The target was the flavodoxin-like domain of the bifunctional cytochrome P450/NADPH--P450 reductase from Fusarium oxysporum.

Target sequence: MAIFYGSNSGTCEALANRLASDAPSHGFSATTVGPLDQAKQNLPEDRPVVIVTASYEGQPPSNAAHFIKWMEDLDGNDMEKVSYAVFACGHHDWVETFHRIPKLVDSTLEKRGGTRLVPMGSADAATSDMFSDFEAWEDIVL

Starting minibinder: MTPREKRVLLALFRKYPSQPYLTGPEEPPSEEQIRAFLRENGLTSEEEQRTVVSYYRRFDPSQ

Predicted structure:
């Protein structure tokens, strides 16, 4: 399992590290964690890809901006060998921009031929216990 | 959630995709439709069905 995080405040990074800590007991012995920009032009095709990211006023985290730009330039079935899952963390600021970046990642990977492993998980720190939302999603992804 | 419940839940998401940014303004399935699918896939006890429905609804933006 390859875990990538997009995070300004460290929240998505913390959740990504927790997922990596929990993964071995569920059979994912070769789990890696890194910033989402490391996956630009380099999404693994030989293991599940997990993306833990957020929107900040509808914009990508600073360590995900190059990845998002690269994704918007994808074409055809470029992602046909990629299996992925996305978790969205953050606050709902405005209805129009709520989780825009995680939704863009999730829909674009599918549009480019990627295989969604589980539906996108989401947390809204303004309305819920973010760790409870993460744990429910983690239970189906692992 | 048991491995069997998880497999059926994932099949349920394929049958009834739950996220409007992917599906557009489709009417969501009723609980009765969901439970019928669960029974067809071998989850016949009330406890199993309640567990799977609960998880499905967490990923359905039901608003």

All structures and binding outcomes described here were computed, not measured.

## Candidate 1: F13I/Y21I/L22V/Y55F

Four binder residues changed together. Phe13 in helix 1 had rested against target Pro119. In the loop, Tyr21 had touched target Lys103, Asp106 and Met120, and Leu22 target Ser107 and Arg116. Tyr55 in helix 3 had covered target Ala136, Asp139 and Ile140. The two tyrosines had also hydrogen-bonded to target Asp106 and Asp139, respectively.

The candidate underperformed in silico, so the starting design remained the parent. No reliable binding pose emerged. Losing aromatic surface and both hydroxyls may have hurt, but no single mutation could be blamed.

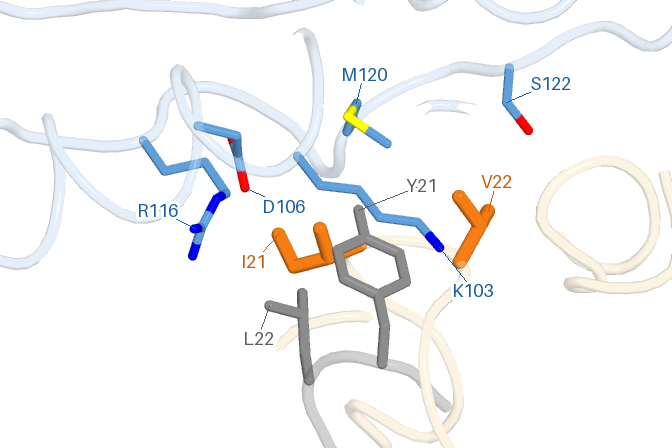
Y21I/L22V, with the old binder laid onto the new pose, showing old side chains in gray, new ones in orange and target Lys103, Asp106, Arg116, Met120 and Ser122 in blue. These views use one predicted model apiece and draw its polar contacts as dashes; the description keeps to bonds found in a majority of the models.

## Candidate 2: Q19S

Gln19 in the binder's loop had touched target Met120 and hydrogen-bonded to its backbone. Serine gave a predicted loss and was dropped. The binder could not be placed with confidence, but serine was probably too short to reach that backbone.

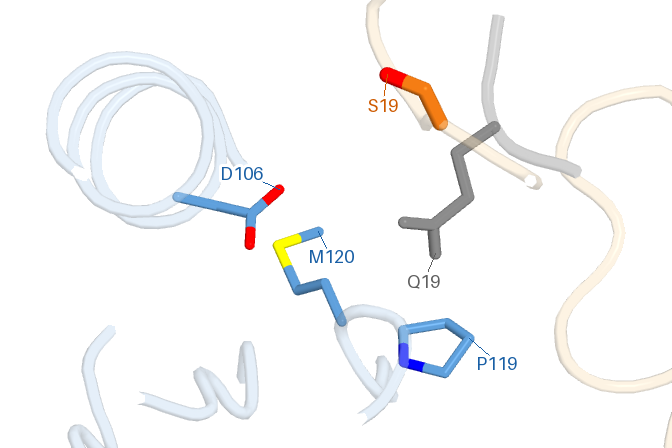
Q19S beside target Asp106, Pro119 and Met120.

## Candidate 3: F59L

Binder Phe59, in helix 3, had lain against target Met120, Gly121, Trp137 and Ile140. Predicted binding was about the same with leucine, and the parent was kept. Although the new contacts were uncertain, the result suggested that this largely nonpolar patch did not require an aromatic ring.

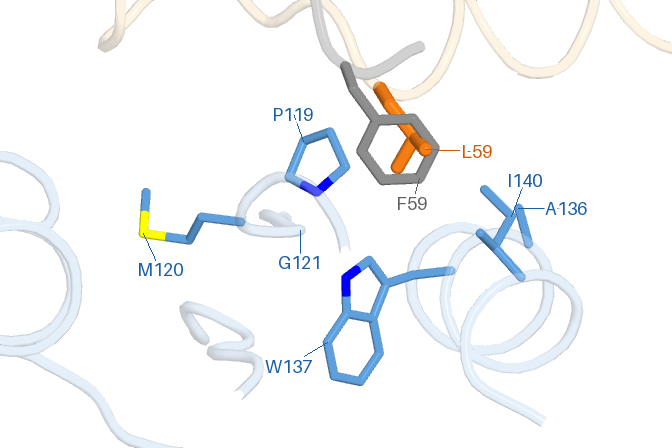
F59L among target Pro119, Met120, Gly121, Ala136, Trp137 and Ile140.

## Candidate 4: Y21D

Aspartate replaced the binder's loop tyrosine, which had touched target Lys103 and Met120 and hydrogen-bonded to target Asp106. The mutation was predicted to impair binding and was discarded. No dependable pose was found. Removing the ring and putting a negative charge near target Asp106 were both plausible costs.

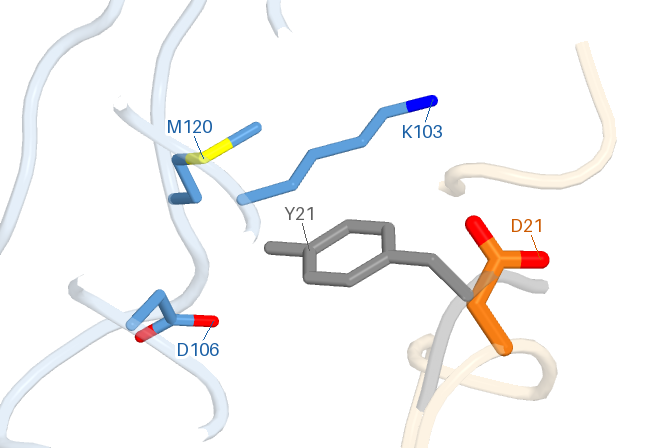
Y21D near target Lys103, Asp106 and Met120.

## Candidate 5: L22W

Leu22 in the binder's loop had leaned on target Ser107 and Arg116. Tryptophan performed on a par with it in silico and was not adopted.

The new side chain hydrogen-bonded to target Asp106 and contacted target Arg116 and Pro119, while binder Tyr21 lost its packing against Asp106. Binder Lys6 left target Ile140 for the backbone of target Asp139. These gains and losses may have cancelled out.

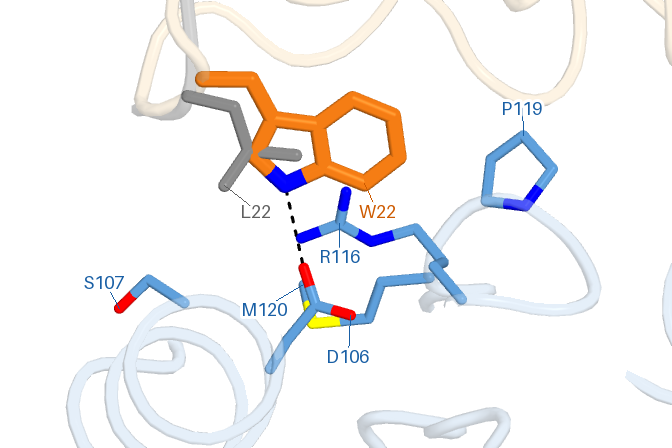
L22W with target Asp106, Ser107, Arg116, Pro119 and Met120.

## Candidate 6: F59Y

This mutation added a hydroxyl to the binder ring that had nestled against target Met120, Gly121, Trp137 and Ile140. The modelled interface deteriorated, and the parent stood. The pose was unresolved, but since the smaller leucine had been tolerated, the hydroxyl may have lacked room or a hydrogen-bonding partner.

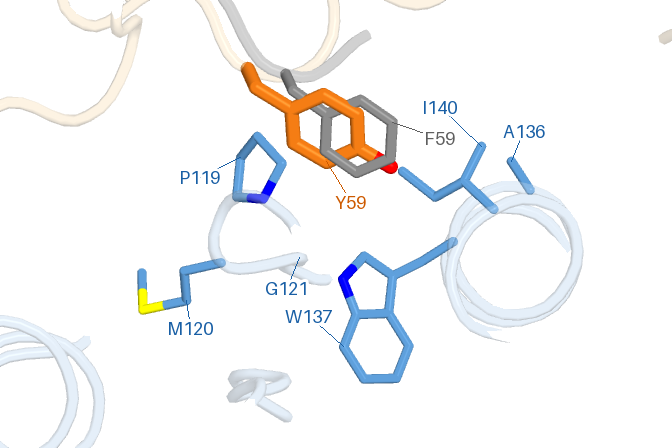
F59Y among target Pro119, Met120, Gly121, Ala136, Trp137 and Ile140.

## Candidate 7: P25K

Pro25 in the binder's loop had made no lasting contact with the target. Lysine brought a slight predicted loss and was left out. The binder's placement was uncertain, and contacts did not explain the result; proline may have helped hold the loop's shape.

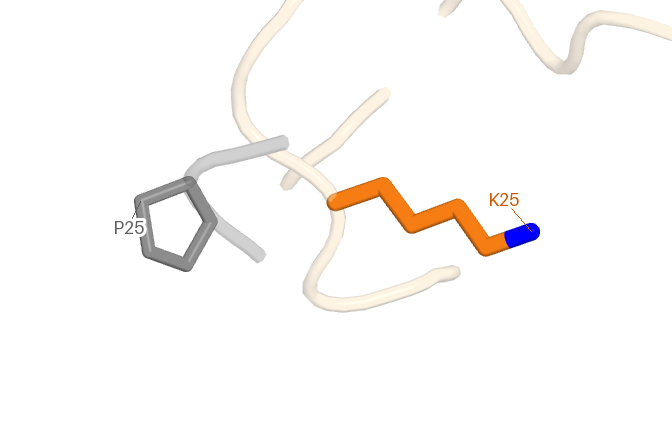
P25K, with the old binder laid onto the new pose and no target residue close enough to draw.

## Candidate 8: L9Q

Binder Leu9, in helix 1, had only grazed target Ile140. With glutamine, the candidate underperformed the parent in silico and was set aside. No clear pose emerged. So light a contact hardly explained the loss, and leucine may also have supported the binder's own fold.

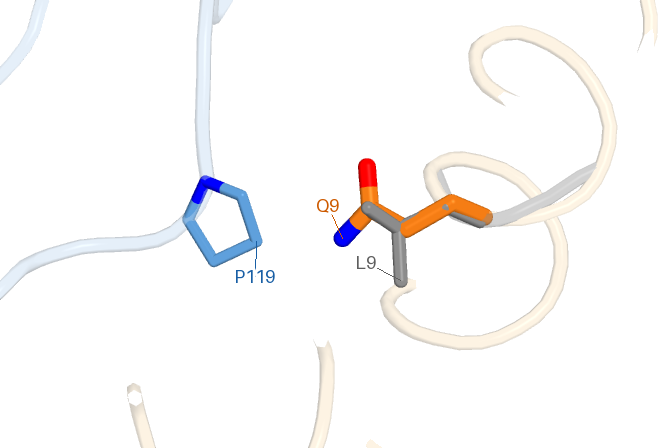
L9Q near target Pro119, with the old binder laid onto the new pose.

## Candidate 9: K6R

From helix 1, binder Lys6 had touched target Ile140 and hydrogen-bonded to the backbone of target Ile140 and Leu142. Arginine left predicted binding essentially unchanged, so lysine stayed. The new contacts could not be assigned, though either long, positive side chain could plausibly donate hydrogen bonds to backbone carbonyls.

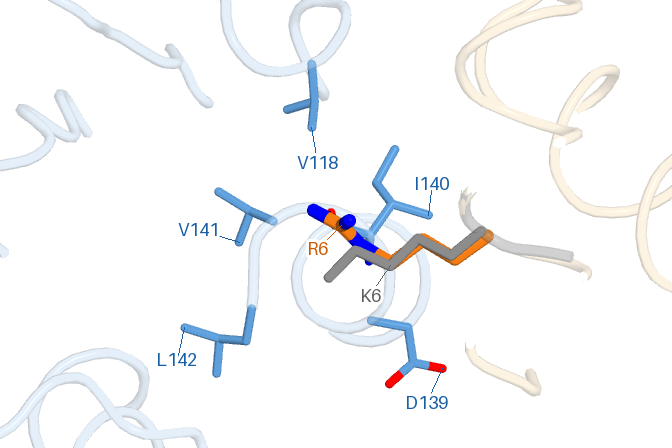
K6R beside target Val118, Asp139, Ile140, Val141 and Leu142.

## Candidate 10: Y21W

A larger aromatic replaced binder Tyr21, the loop residue that had met target Lys103, Asp106 and Met120. There was neither a predicted gain nor a loss, and the parent was retained. The pose was uncertain, but the contrast with aspartate suggested that a broad ring bearing a hydrogen-bond donor suited this position.

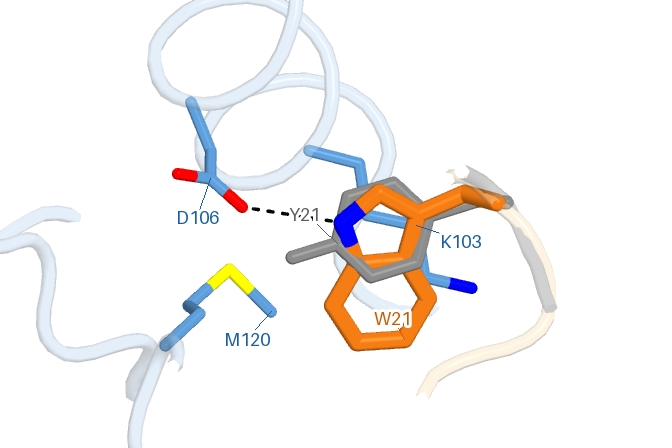
Y21W near target Lys103, Asp106 and Met120.

## Candidate 11: R58S

Binder Arg58, in helix 3, had formed a salt bridge with target Asp133 and rested against target Ala136. Serine was predicted to impair binding and was not kept. No trustworthy pose was obtained, but a short, neutral side chain could not preserve the charge pair, which likely accounted for the loss.

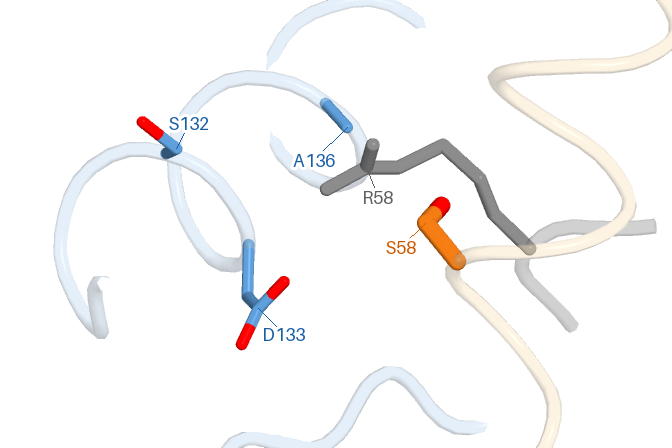
R58S with target Ser132, Asp133 and Ala136.

## Candidate 12: P20Q

Pro20 in the binder's loop had lacked any consistent target contact. The modelled interface improved with glutamine, and this candidate became the parent.

Gln20 hydrogen-bonded to the backbone of target Met120, while binder Gln19 gave up its own bond there. Binder Tyr21 traded its packing against target Lys103 and Met120 for a hydrogen bond to target Arg116. Farther away, the backbone of binder Met1 bonded to target Asp139, and binder Leu9 settled against target Ile140. Replacing proline probably let the loop reach the target's backbone from a more favorable position.

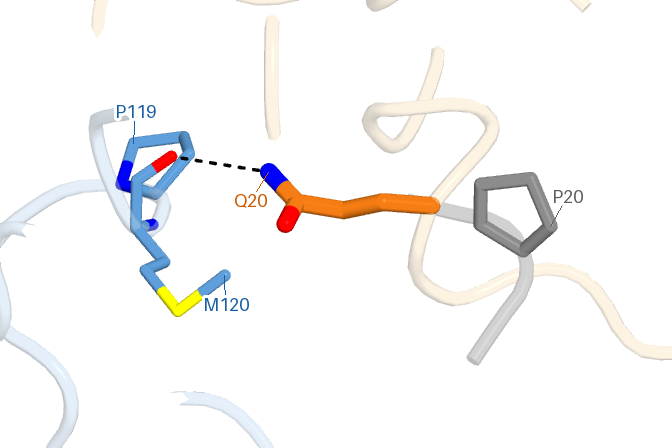
P20Q beside target Pro119 and Met120.

## Candidate 13: F13L

Binder Phe13, in helix 1, had sat against target Pro119. Leucine produced a predicted loss relative to the new parent and was rejected. Its contacts could not be established. Aromatic faces stack well on proline rings, an interaction that leucine probably could not replace.

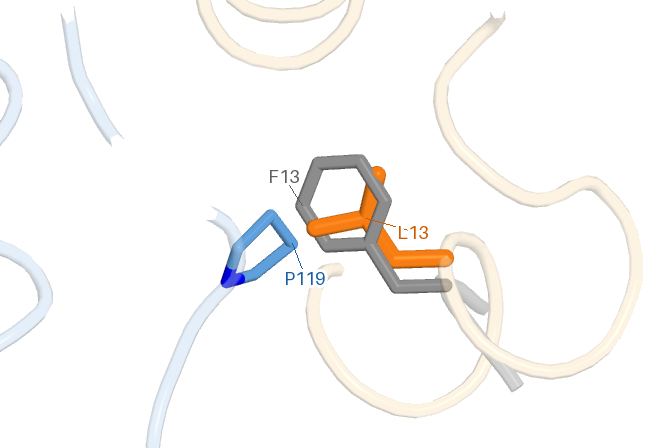
F13L next to target Pro119.

## Candidate 14: F59H

In this parent, binder Phe59 had touched target Gly121, Trp137 and Ile140. Histidine roughly matched it in silico and was not carried forward.

His59 contacted target Ala136, Trp137 and Ile140, and binder Met1 replaced binder Lys6 in packing against Ile140. Tolerance of this compact polar ring suggested that tyrosine had suffered from its length or the placement of its hydroxyl, more than from polarity alone.

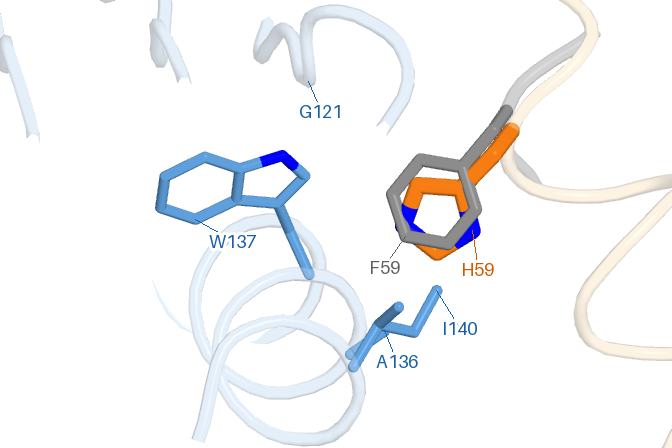
F59H among target Gly121, Ala136, Trp137 and Ile140.

## Candidate 15: S18P

Ser18 in the binder's loop had made only glancing contact with target Pro119. Proline was predicted to improve binding and joined P20Q in the parent.

Pro18 rested against target Pro119, and binder Phe59 shifted from target Gly121 to that same proline. Binder Met1 also gained contact with target Ile140. The new ring probably added nonpolar surface while stiffening the loop in a useful shape.

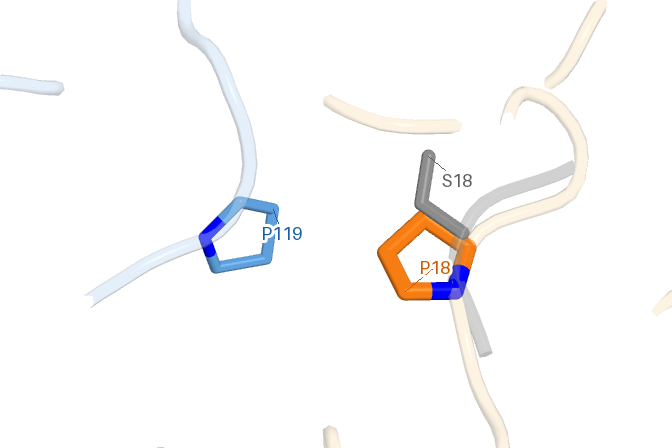
S18P next to target Pro119.

## Candidate 16: E5Q/L22W/E47A/F59L

In the parent, Glu5 in helix 1, Leu22 in the loop and Glu47 in helix 3 had made no persistent target contacts. Binder Phe59 had touched target Pro119, Trp137 and Ile140. The combination outperformed the parent in silico, and all four mutations were kept.

Leu59 retained phenylalanine's partners, and the other three positions still made no regular contact. Binder Arg58 gained hydrogen bonds to the side chain and backbone of target Ser132. A smaller residue beside Arg58 may have let helix 3 settle, or removing negative charge may have eased the approach to an acidic site. No mutation could be credited alone, and L22W and F59L had each been neutral in the starting design.

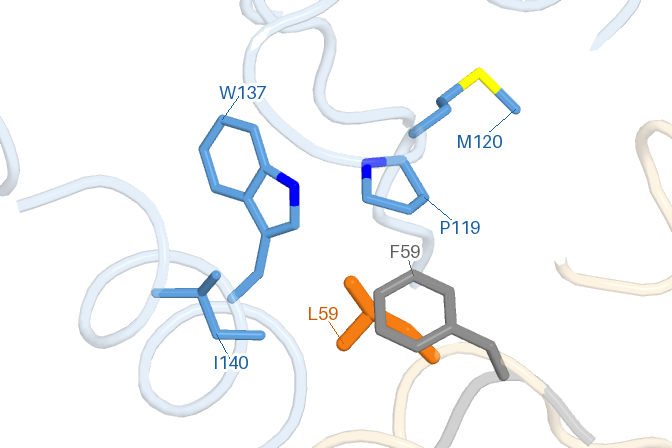
F59L with target Pro119, Met120, Trp137 and Ile140.

## What the predictions favored

Candidate 16 was the best design overall, carrying E5Q/S18P/P20Q/L22W/E47A/F59L. It showed a large predicted gain over the start, with moderate confidence in the modelled interface.

Final sequence: MTPRQKRVLLALFRKYPPQQYWTGPEEPPSEEQIRAFLRENGLTSEAEQRTVVSYYRRLDPSQ

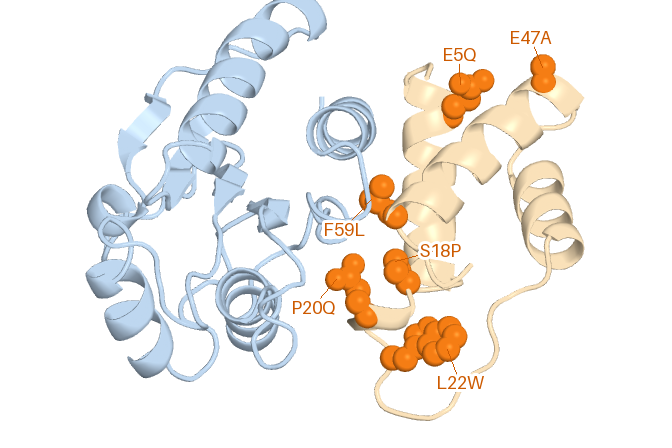
The whole final complex, with the target in pale blue, the binder in pale orange and side chains that differ from the start as orange spheres.

The predictions favored a binder that covered target Pro119, Trp137 and Ile140 with nonpolar side chains. On the binder, that meant an aromatic ring at position 13, proline at 18 and leucine at 9, with the untested Leu10 against target Val118. Binder position 59 accepted phenylalanine, leucine or histidine.

Polar contacts surrounded this patch. The favored loop had glutamine at 20 to reach the backbone of target Met120, and a hydrogen-bonding aromatic at 21, where tyrosine engaged target Asp106 and Arg116. The binder's helices supplied Arg58 for target Ser132 and Asp133, and a long, positive side chain at 6 for the target backbone at Asp139 and Leu142. Binder Tyr55 also bonded to target Asp139, though it was never changed alone.

The predictions argued against aspartate at binder position 21, tyrosine at 59, leucine at 13, glutamine at 9, serine at 58 and, mildly, lysine at 25. They also disfavored serine at 19, although this was tested only while Gln19 still held the hydrogen bond to the backbone of target Met120.